How can an antibody cover a surface where greasy side chains lie right beside charged ones? Burying the former is generally favorable, but a charge stripped of its water needs a partner. That was the problem posed by our target, an SseB protein N-terminal domain-containing protein from Streptomyces. Every structure and binding effect here was computed rather than measured, and could be mistaken.

The target sequence: MPLTEEIADMYAYEGDPAALIGEFRRTSVLVPVSDDALMTAEWGGIRWLYAFTDEDALNRFALTRGSAPETRWQYVSALGARLLDVVVPAVQGPAGVALDAGSEQGMLFPPAPGIVPDSVAVRTDDGDQAPPDPAAATRPGGERI

The starting antibody Fv: VH: QVQLLESGAELARPGASVKLSCKASGYPFTDSWMQWVRQRPGQGLEWIGAIAPNNGETRYSQKFKGKATLTADTSSSTASMQLSSLASEDSAVYYCARYLVTIDYWGQGTSVTVSS VL: DIQMTQSPSSLSASLGGKVTITCKANQDIYNELAWYQHKPGKGPRLLIYYAKYLHSGISSRFSGSGSGRDYSFSISNLEPEDAATYYCLQVLSKPDTFGGGTKLEIK

The predicted pose of the binder on its target:
Amino acid sequence: MPLTEEIADMYAYEGDPAALIGEFRRTSVLVPVSDDALMTAEWGGIRWLYAFTDEDALNRFALTRGSAPETRWQYVSALGARLLDVVVPAVQGPAGVALDAGSEQGMLFPPAPGIVPDSVAVRTDDGDQAPPDPAAATRPGGERI
Amino acid sequence: QVQLLESGAELARPGASVKLSCKASGYPFTDSWMQWVRQRPGQGLEWIGAIAPNNGETRYSQKFKGKATLTADTSSSTASMQLSSLASEDSAVYYCARYLVTIDYWGQGTSVTVSS
Amino acid sequence: DIQMTQSPSSLSASLGGKVTITCKANQDIYNELAWYQHKPGKGPRLLIYYAKYLHSGISSRFSGSGSGRDYSFSISNLEPEDAATYYCLQVLSKPDTFGGGTKLEIK
Repeated sequence: MPLTEEIADMYAYEGDPAALIGEFRRTSVLVPVSDDALMTAEWGGIRWLYAFTDEDALNRFALTRGSAPETRWQYVSALGARLLDVVVPAVQGPAGVALDAGSEQGMLFPPAPGIVPDSVAVRTDDGDQAPPDPAAATRPGGERI
Repeated sequence: QVQLLESGAELARPGASVKLSCKASGYPFTDSWMQWVRQRPGQGLEWIGAIAPNNGETRYSQKFKGKATLTADTSSSTASMQLSSLASEDSAVYYCARYLVTIDYWGQGTSVTVSS
Repeated sequence: DIQMTQSPSSLSASLGGKVTITCKANQDIYNELAWYQHKPGKGPRLLIYYAKYLHSGISSRFSGSGSGRDYSFSISNLEPEDAATYYCLQVLSKPDTFGGGTKLEIK
């Protein structure tokens, strides 16, 4: 099932977090780059790496940030899995991915066990919890933006 | 502009150690992996390993475990690789390279020559 | 480890022409492949990443394609500056592995 359908199911309260994480990991996304650095935002004590499902999503976000409609942001394409497994561990702080920020169906992938490598995962505010059981190898992910 | 400036050529005897450096500028040093790659004379490129300067996490090719030791100094934006127990096989050009979402910028290379 | 078989190992071509270089992986690598240009005395230069996207500032004379295990890299309208050795690199799994390289001469 395509990533956009997995996200839509989450908003309809019919989602499967393990399927969402799996589909994100297999999906190529656009990662904006400015001044040879990843574009990020700090929110809730977490650095959020921006990622977008297509150029339309990226350009809509750019407009919300005050860019002119004809301005084209620079970006690189990468698999979601590369962002979670390779890029996140190198970024200073606890870090996650914010997919399609500024849209009605954005999704957050926080630095939790089962989403990012255990070496850079952080505990949630609701205390210690055993690894989630869905699909045994993955944790629930994705939060509405 | 991203720049990776590597240290100068090294001449060493067998059994010695050398430490190569790679000074980064033009980007946030603590937000990306630094990779190390070598090229032996007449050979292709070989991946050695990587370090995340933000927390010191390292990954090594199995071939280079025990041979290479990677470190990073965030105060000077400098990544370093120590090569130990040098042998003639270690004579090569050694590159550092930045990994943002792929390996996108490279240093100029450091020549290491091991001779008796 | 993933093995990358790059071919040809060398080739010679005329100014204004077109060349194609291939890399084959011993397993699917899901477009996690980059192409580099390497000239003596310099560090390699990234040309193409994720199999098909131009790196910032790279001429559209360079192109990449492929999927699964089979990937191709082409240079059109060859210029003298294109004389170099070209490498593919898989970044799907560690250790990252390069193809054996292709030395391009412009005659």

Residues are numbered sequentially along each chain. At the start, the heavy chain spanned the target's loops around D36 and Q92 and its helical residues V86 and A90. The light chain lay along the target strand from V76 to L79, and both chains reached target R82. Each variant was made from, and compared with, the best design so far, which we call the parent.

## Variant 1

We looked at three heavy-chain edits: N to W at position 54, E to Y at 57 and L to I at 100. The prediction was sharply reduced binding. In the parent, heavy N54 hydrogen-bonded to the backbone of target P89 and V91, and heavy L100 rested against target V33 and L38. Bulky aromatics may have crowded CDR-H2, but the variant could not be placed reliably, so its contacts were unknown.

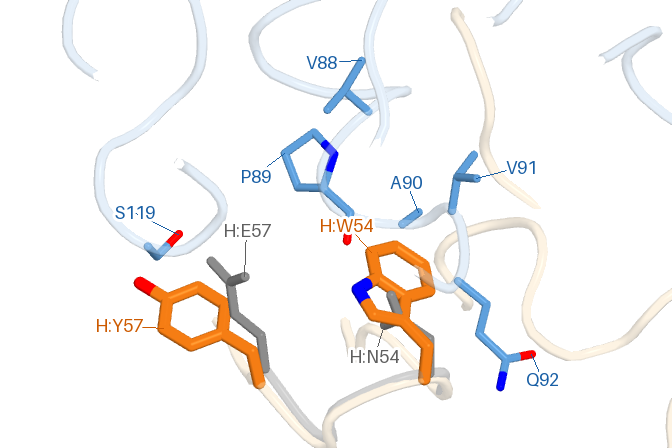
Heavy N54W and E57Y laid onto the parent's pose near target P89, Q92 and S119, with old side chains gray, new ones orange and target residues blue. Only one of the repeated predictions is pictured each time, with dashes for its possible hydrogen bonds; the text goes by what most predictions agree on, which may be fewer bonds.

## Variant 2

Combining Y to Q at heavy position 105, Y to H at light 53 and S to H at light 56 badly compromised predicted affinity. Light Y53 had leaned on target S77, while the other two only grazed target D36 and Q74. With no trustworthy model of the complex, the loss went unexplained.

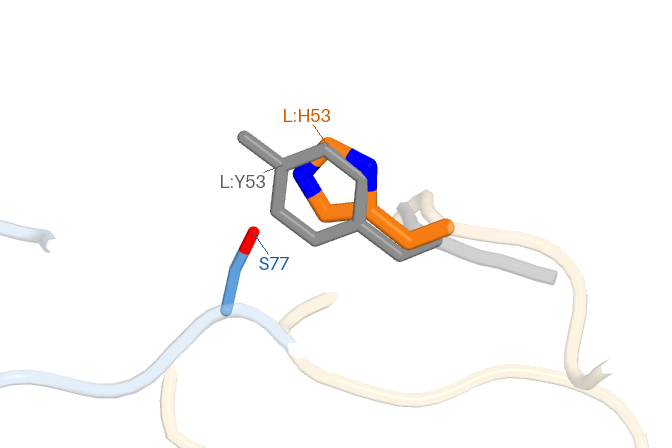
Light Y53H laid onto the parent's pose beside target S77.

## Variant 3

In this binder, Y to F at heavy position 27 with E to Q at light 32 greatly reduced predicted binding. Heavy Y27 had only brushed target D36, but light E32 had formed a salt bridge with target R82. Glutamine keeps the shape and drops the charge, making that bridge the likelier loss, though no dependable structure emerged.

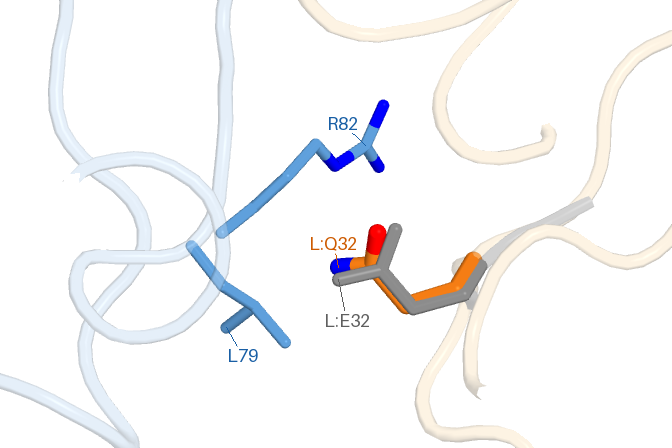
Light E32Q laid onto the parent's pose near target L79 and R82.

## Variant 4

Carrying S to A at heavy position 32, Y to K at light 53 and V to L at light 91, the binder was expected to be far weaker. The original residues had skimmed target A90, rested on target S77 and skimmed target R82, respectively. The variant's placement was uncertain, and the old contacts did not identify a culprit.

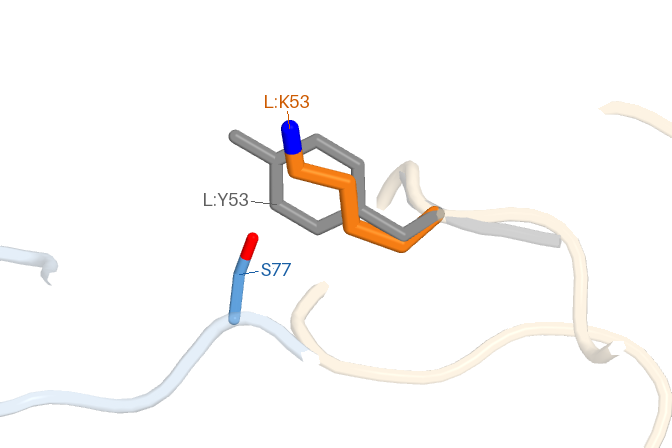
Light Y53K laid onto the parent's pose beside target S77.

## Variant 5

Adding Y to H at heavy position 99, E to W at light 32 and Y to F at light 53 made predicted binding much weaker. Heavy Y99 had lain against target R82 and V86. Tryptophan at light 32 again removed the acid that paired with R82, a plausible cost, although no reliable complex was available to check.

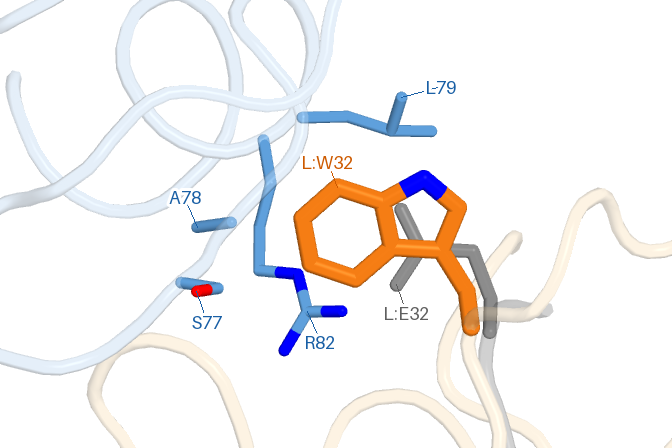
Light E32W laid onto the parent's pose near target L79 and R82.

## Variant 6

Next we looked at D to E at heavy position 31, Y to R at heavy 99 and Y to F at light 49. The predicted call was much poorer binding. Heavy D31 had paired with target R47 and hydrogen-bonded to the target Q92 backbone, an arrangement a longer acid might strain. Arginine at heavy 99 might also repel target R82. Without a credible structure, both remained inferences.

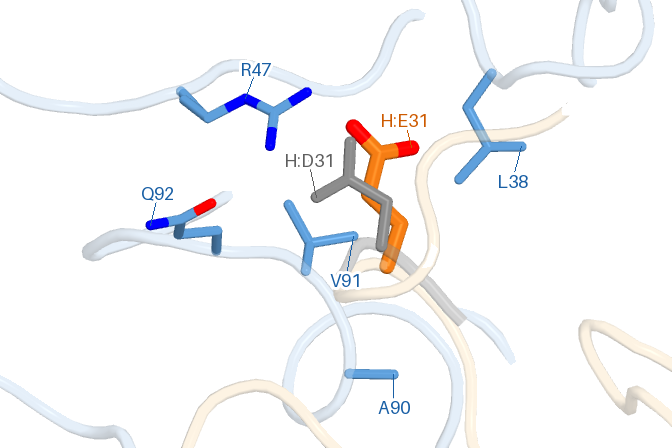
Heavy D31E laid onto the parent's pose near target R47 and Q92.

## Variant 7

The heavy-chain edits D to L at position 31 and L to F at 100 severely compromised computed affinity. Leucine cannot replace aspartate's salt bridge to target R47, and phenylalanine may have fitted poorly against target V33 and L38. The modelling settled on no clear arrangement, so the parent remained the starting design.

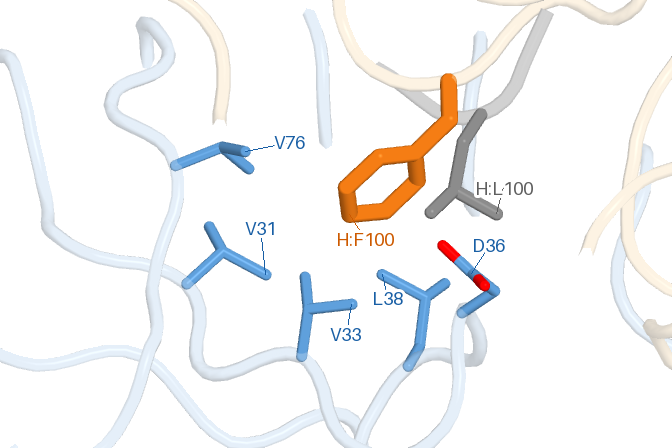
Heavy L100F laid onto the parent's pose near target V33 and L38.

## Variant 8

In this binder, E to L at heavy position 57 with V to L at light 91 greatly boosted predicted binding. Both sites had hardly reached the target. Now heavy L57 settled against target S119, and light L91 against target R82, whose aliphatic stem can suit a nonpolar neighbor. Heavy N54 traded its backbone partner, target V91, for A90, and heavy N55 gained a hydrogen bond to the target P89 backbone.

The leucines probably filled gaps, though neither earned sole credit. Light L91 had also appeared in variant 4, so its value depended on its company. This variant became the parent.

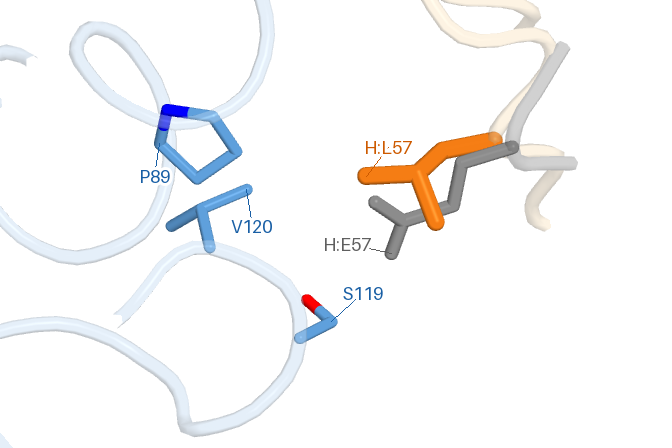
Heavy E57L near target P89, S119 and V120.

## Variant 9

Carrying Y to A at heavy position 99, Y to E at light 30 and E to D at light 32, the binder was predicted to be about as strong as the parent. Heavy A99 lost tyrosine's contact with target V86, and light 30 still only grazed target L79. The shorter light D32 gave up its contacts with L79 but kept the R82 salt bridge, while light L91 gained a backbone hydrogen bond to R82. Gains may have offset losses, and the parent stayed.

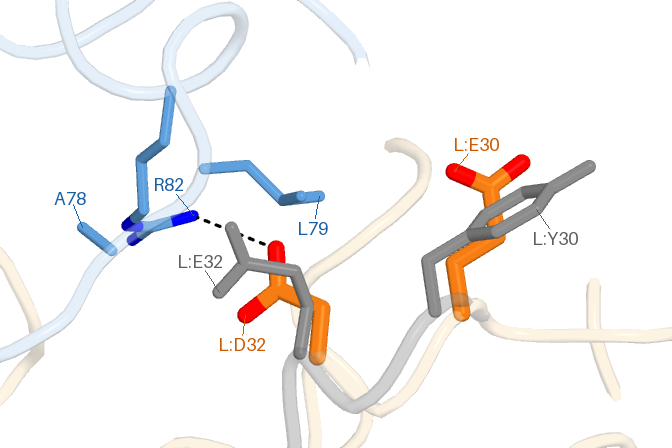
Light E32D and Y30E near target A78, L79 and R82.

## Variant 10

Adding Y to L at heavy position 27, N to R at heavy 54 and Y to D at heavy 105 left expected binding far weaker. Heavy Y27 had covered target D36, and heavy N54 had hydrogen-bonded to the target A90 backbone. Arginine may have been too large there, and the new aspartate may have repelled D36, but the complex was too uncertain to tell.

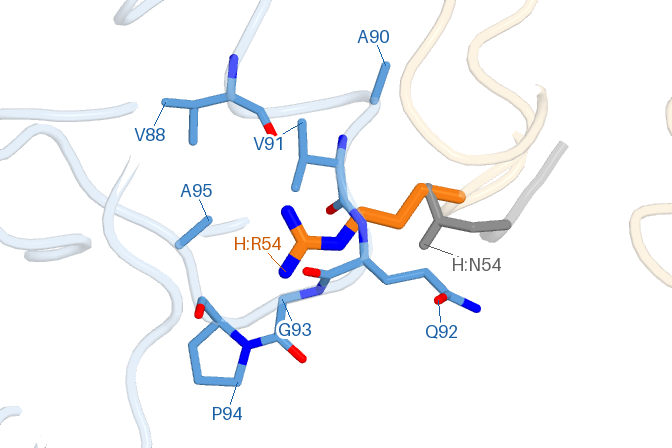
Heavy N54R laid onto the parent's pose near target A90, V91 and Q92.

## Variant 11

We looked at Y to L at light position 30 with E to D at light 32. The prediction was reduced binding. Light L30 made contact with target L79, but D32 again kept only the R82 salt bridge, losing glutamate's hydrogen bond to the L79 backbone. As in variant 9, heavy V101 lost target V31 and light Y50 lost target A78. The shorter acid probably loosened this region, here without enough compensation, so the parent was retained.

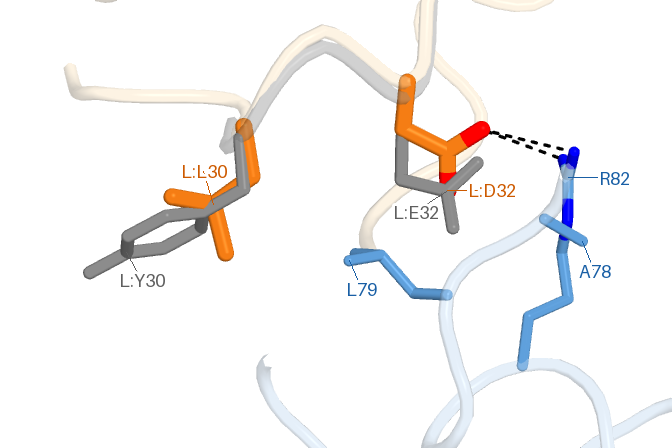
Light E32D and Y30L near target A78, L79 and R82.

## Variant 12

The edits D to R at heavy position 31, R to S at heavy 98 and Y to E at light 50 strongly compromised modelled affinity. Heavy R31 left target R47 for target I145, and heavy S98 lost the salt bridge and backbone hydrogen bond to target D36. Light E50 paired with target R82 but surrendered tyrosine's broad contact with target S28 and S77 through L79. The binder shifted, and the new ion pair apparently could not repay those losses.

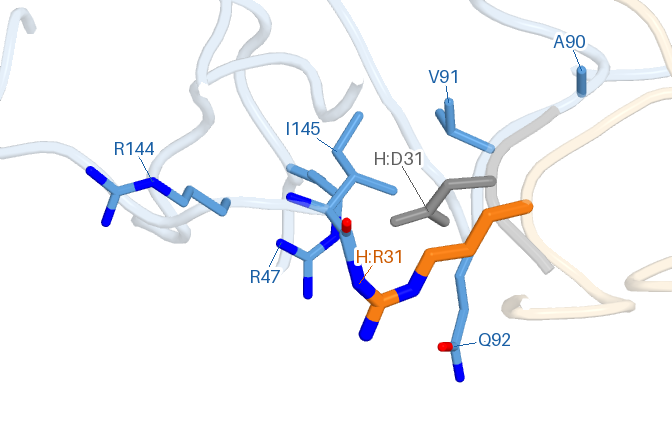
Heavy D31R near target R47, Q92 and I145.

## Variant 13

In this binder, L to F at heavy position 57 with L to T at light 92 sharply reduced predicted binding. Heavy L57 had sat against target S119, whereas light L92 only brushed target L79. No convincing complex emerged, but together with variant 1, this suggested that an aromatic ring fits poorly at heavy 57.

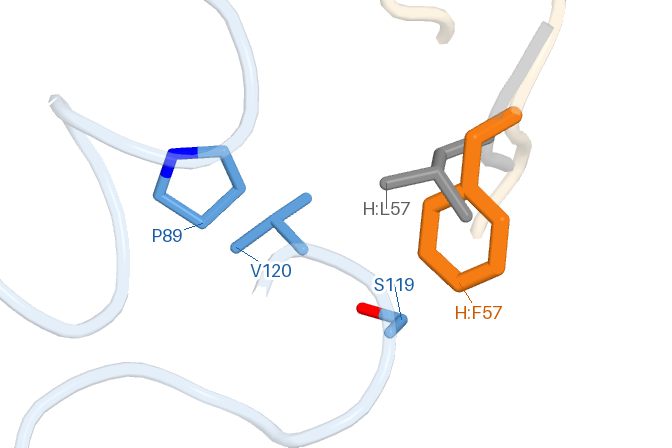
Heavy L57F laid onto the parent's pose near target P89, S119 and V120.

## Variant 14

Carrying Y to E at heavy position 99, Y to K at light 53 and L to Y at light 92, the binder was predicted to be stronger. Heavy E99 exchanged contact with target V86 for a salt bridge to target R82, and light Y92 reached target L79. Light K53 kept the contact with target S77, so lysine was tolerable here despite variant 4. Light Y49 and L91 gained hydrogen bonds to the target S77 backbone and R82, respectively. Better charge pairing and coverage probably both helped, though no edit was isolated. This variant became the parent.

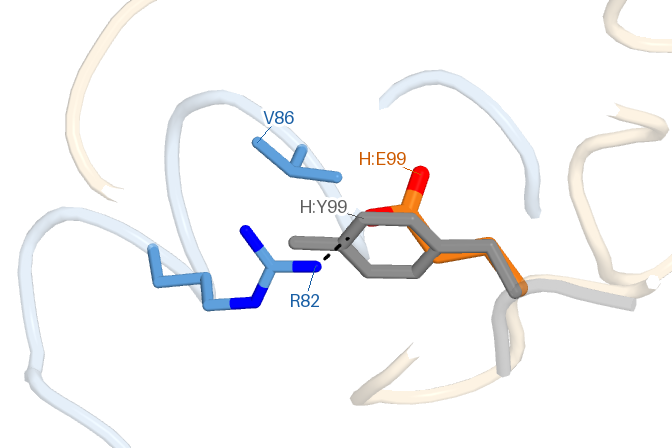
Heavy Y99E near target R82 and V86.

## What this target wants

Variant 14 was the best overall, with a confidently modelled interface and far better predicted binding than the start. It carried heavy L57 and E99, and light K53, L91 and Y92.

Its sequences: VH: QVQLLESGAELARPGASVKLSCKASGYPFTDSWMQWVRQRPGQGLEWIGAIAPNNGLTRYSQKFKGKATLTADTSSSTASMQLSSLASEDSAVYYCARELVTIDYWGQGTSVTVSS VL: DIQMTQSPSSLSASLGGKVTITCKANQDIYNELAWYQHKPGKGPRLLIYYAKKLHSGISSRFSGSGSGRDYSFSISNLEPEDAATYYCLQLYSKPDTFGGGTKLEIK

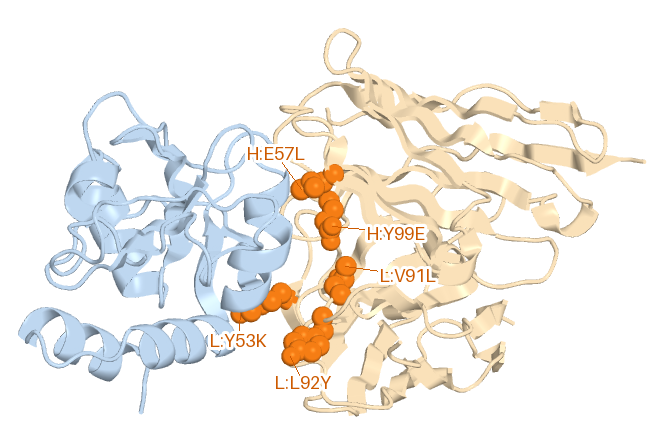
The whole final complex, with the target pale blue, the binder pale orange and side chains that differ from the start as orange spheres.

Because edits always came in groups, these lessons are inferences. The predictions favor a partner for each key target charge: glutamates at light 32 and heavy 99 for R82, aspartate at heavy 31 for R47, and arginine at heavy 98 for D36. They favor leucines at heavy 57, heavy 100 and light 91, against target S119, L38 and R82 respectively, and tyrosines at light 50 and 92 around target L79. Compact asparagines at heavy 54 and 55 suited the target backbone at A90 and P89.

The predictions argue against bulky residues at heavy 54, aromatics at heavy 57, arginine at heavy 99, removing the charge at light 32, and replacing heavy D31, even with another acid.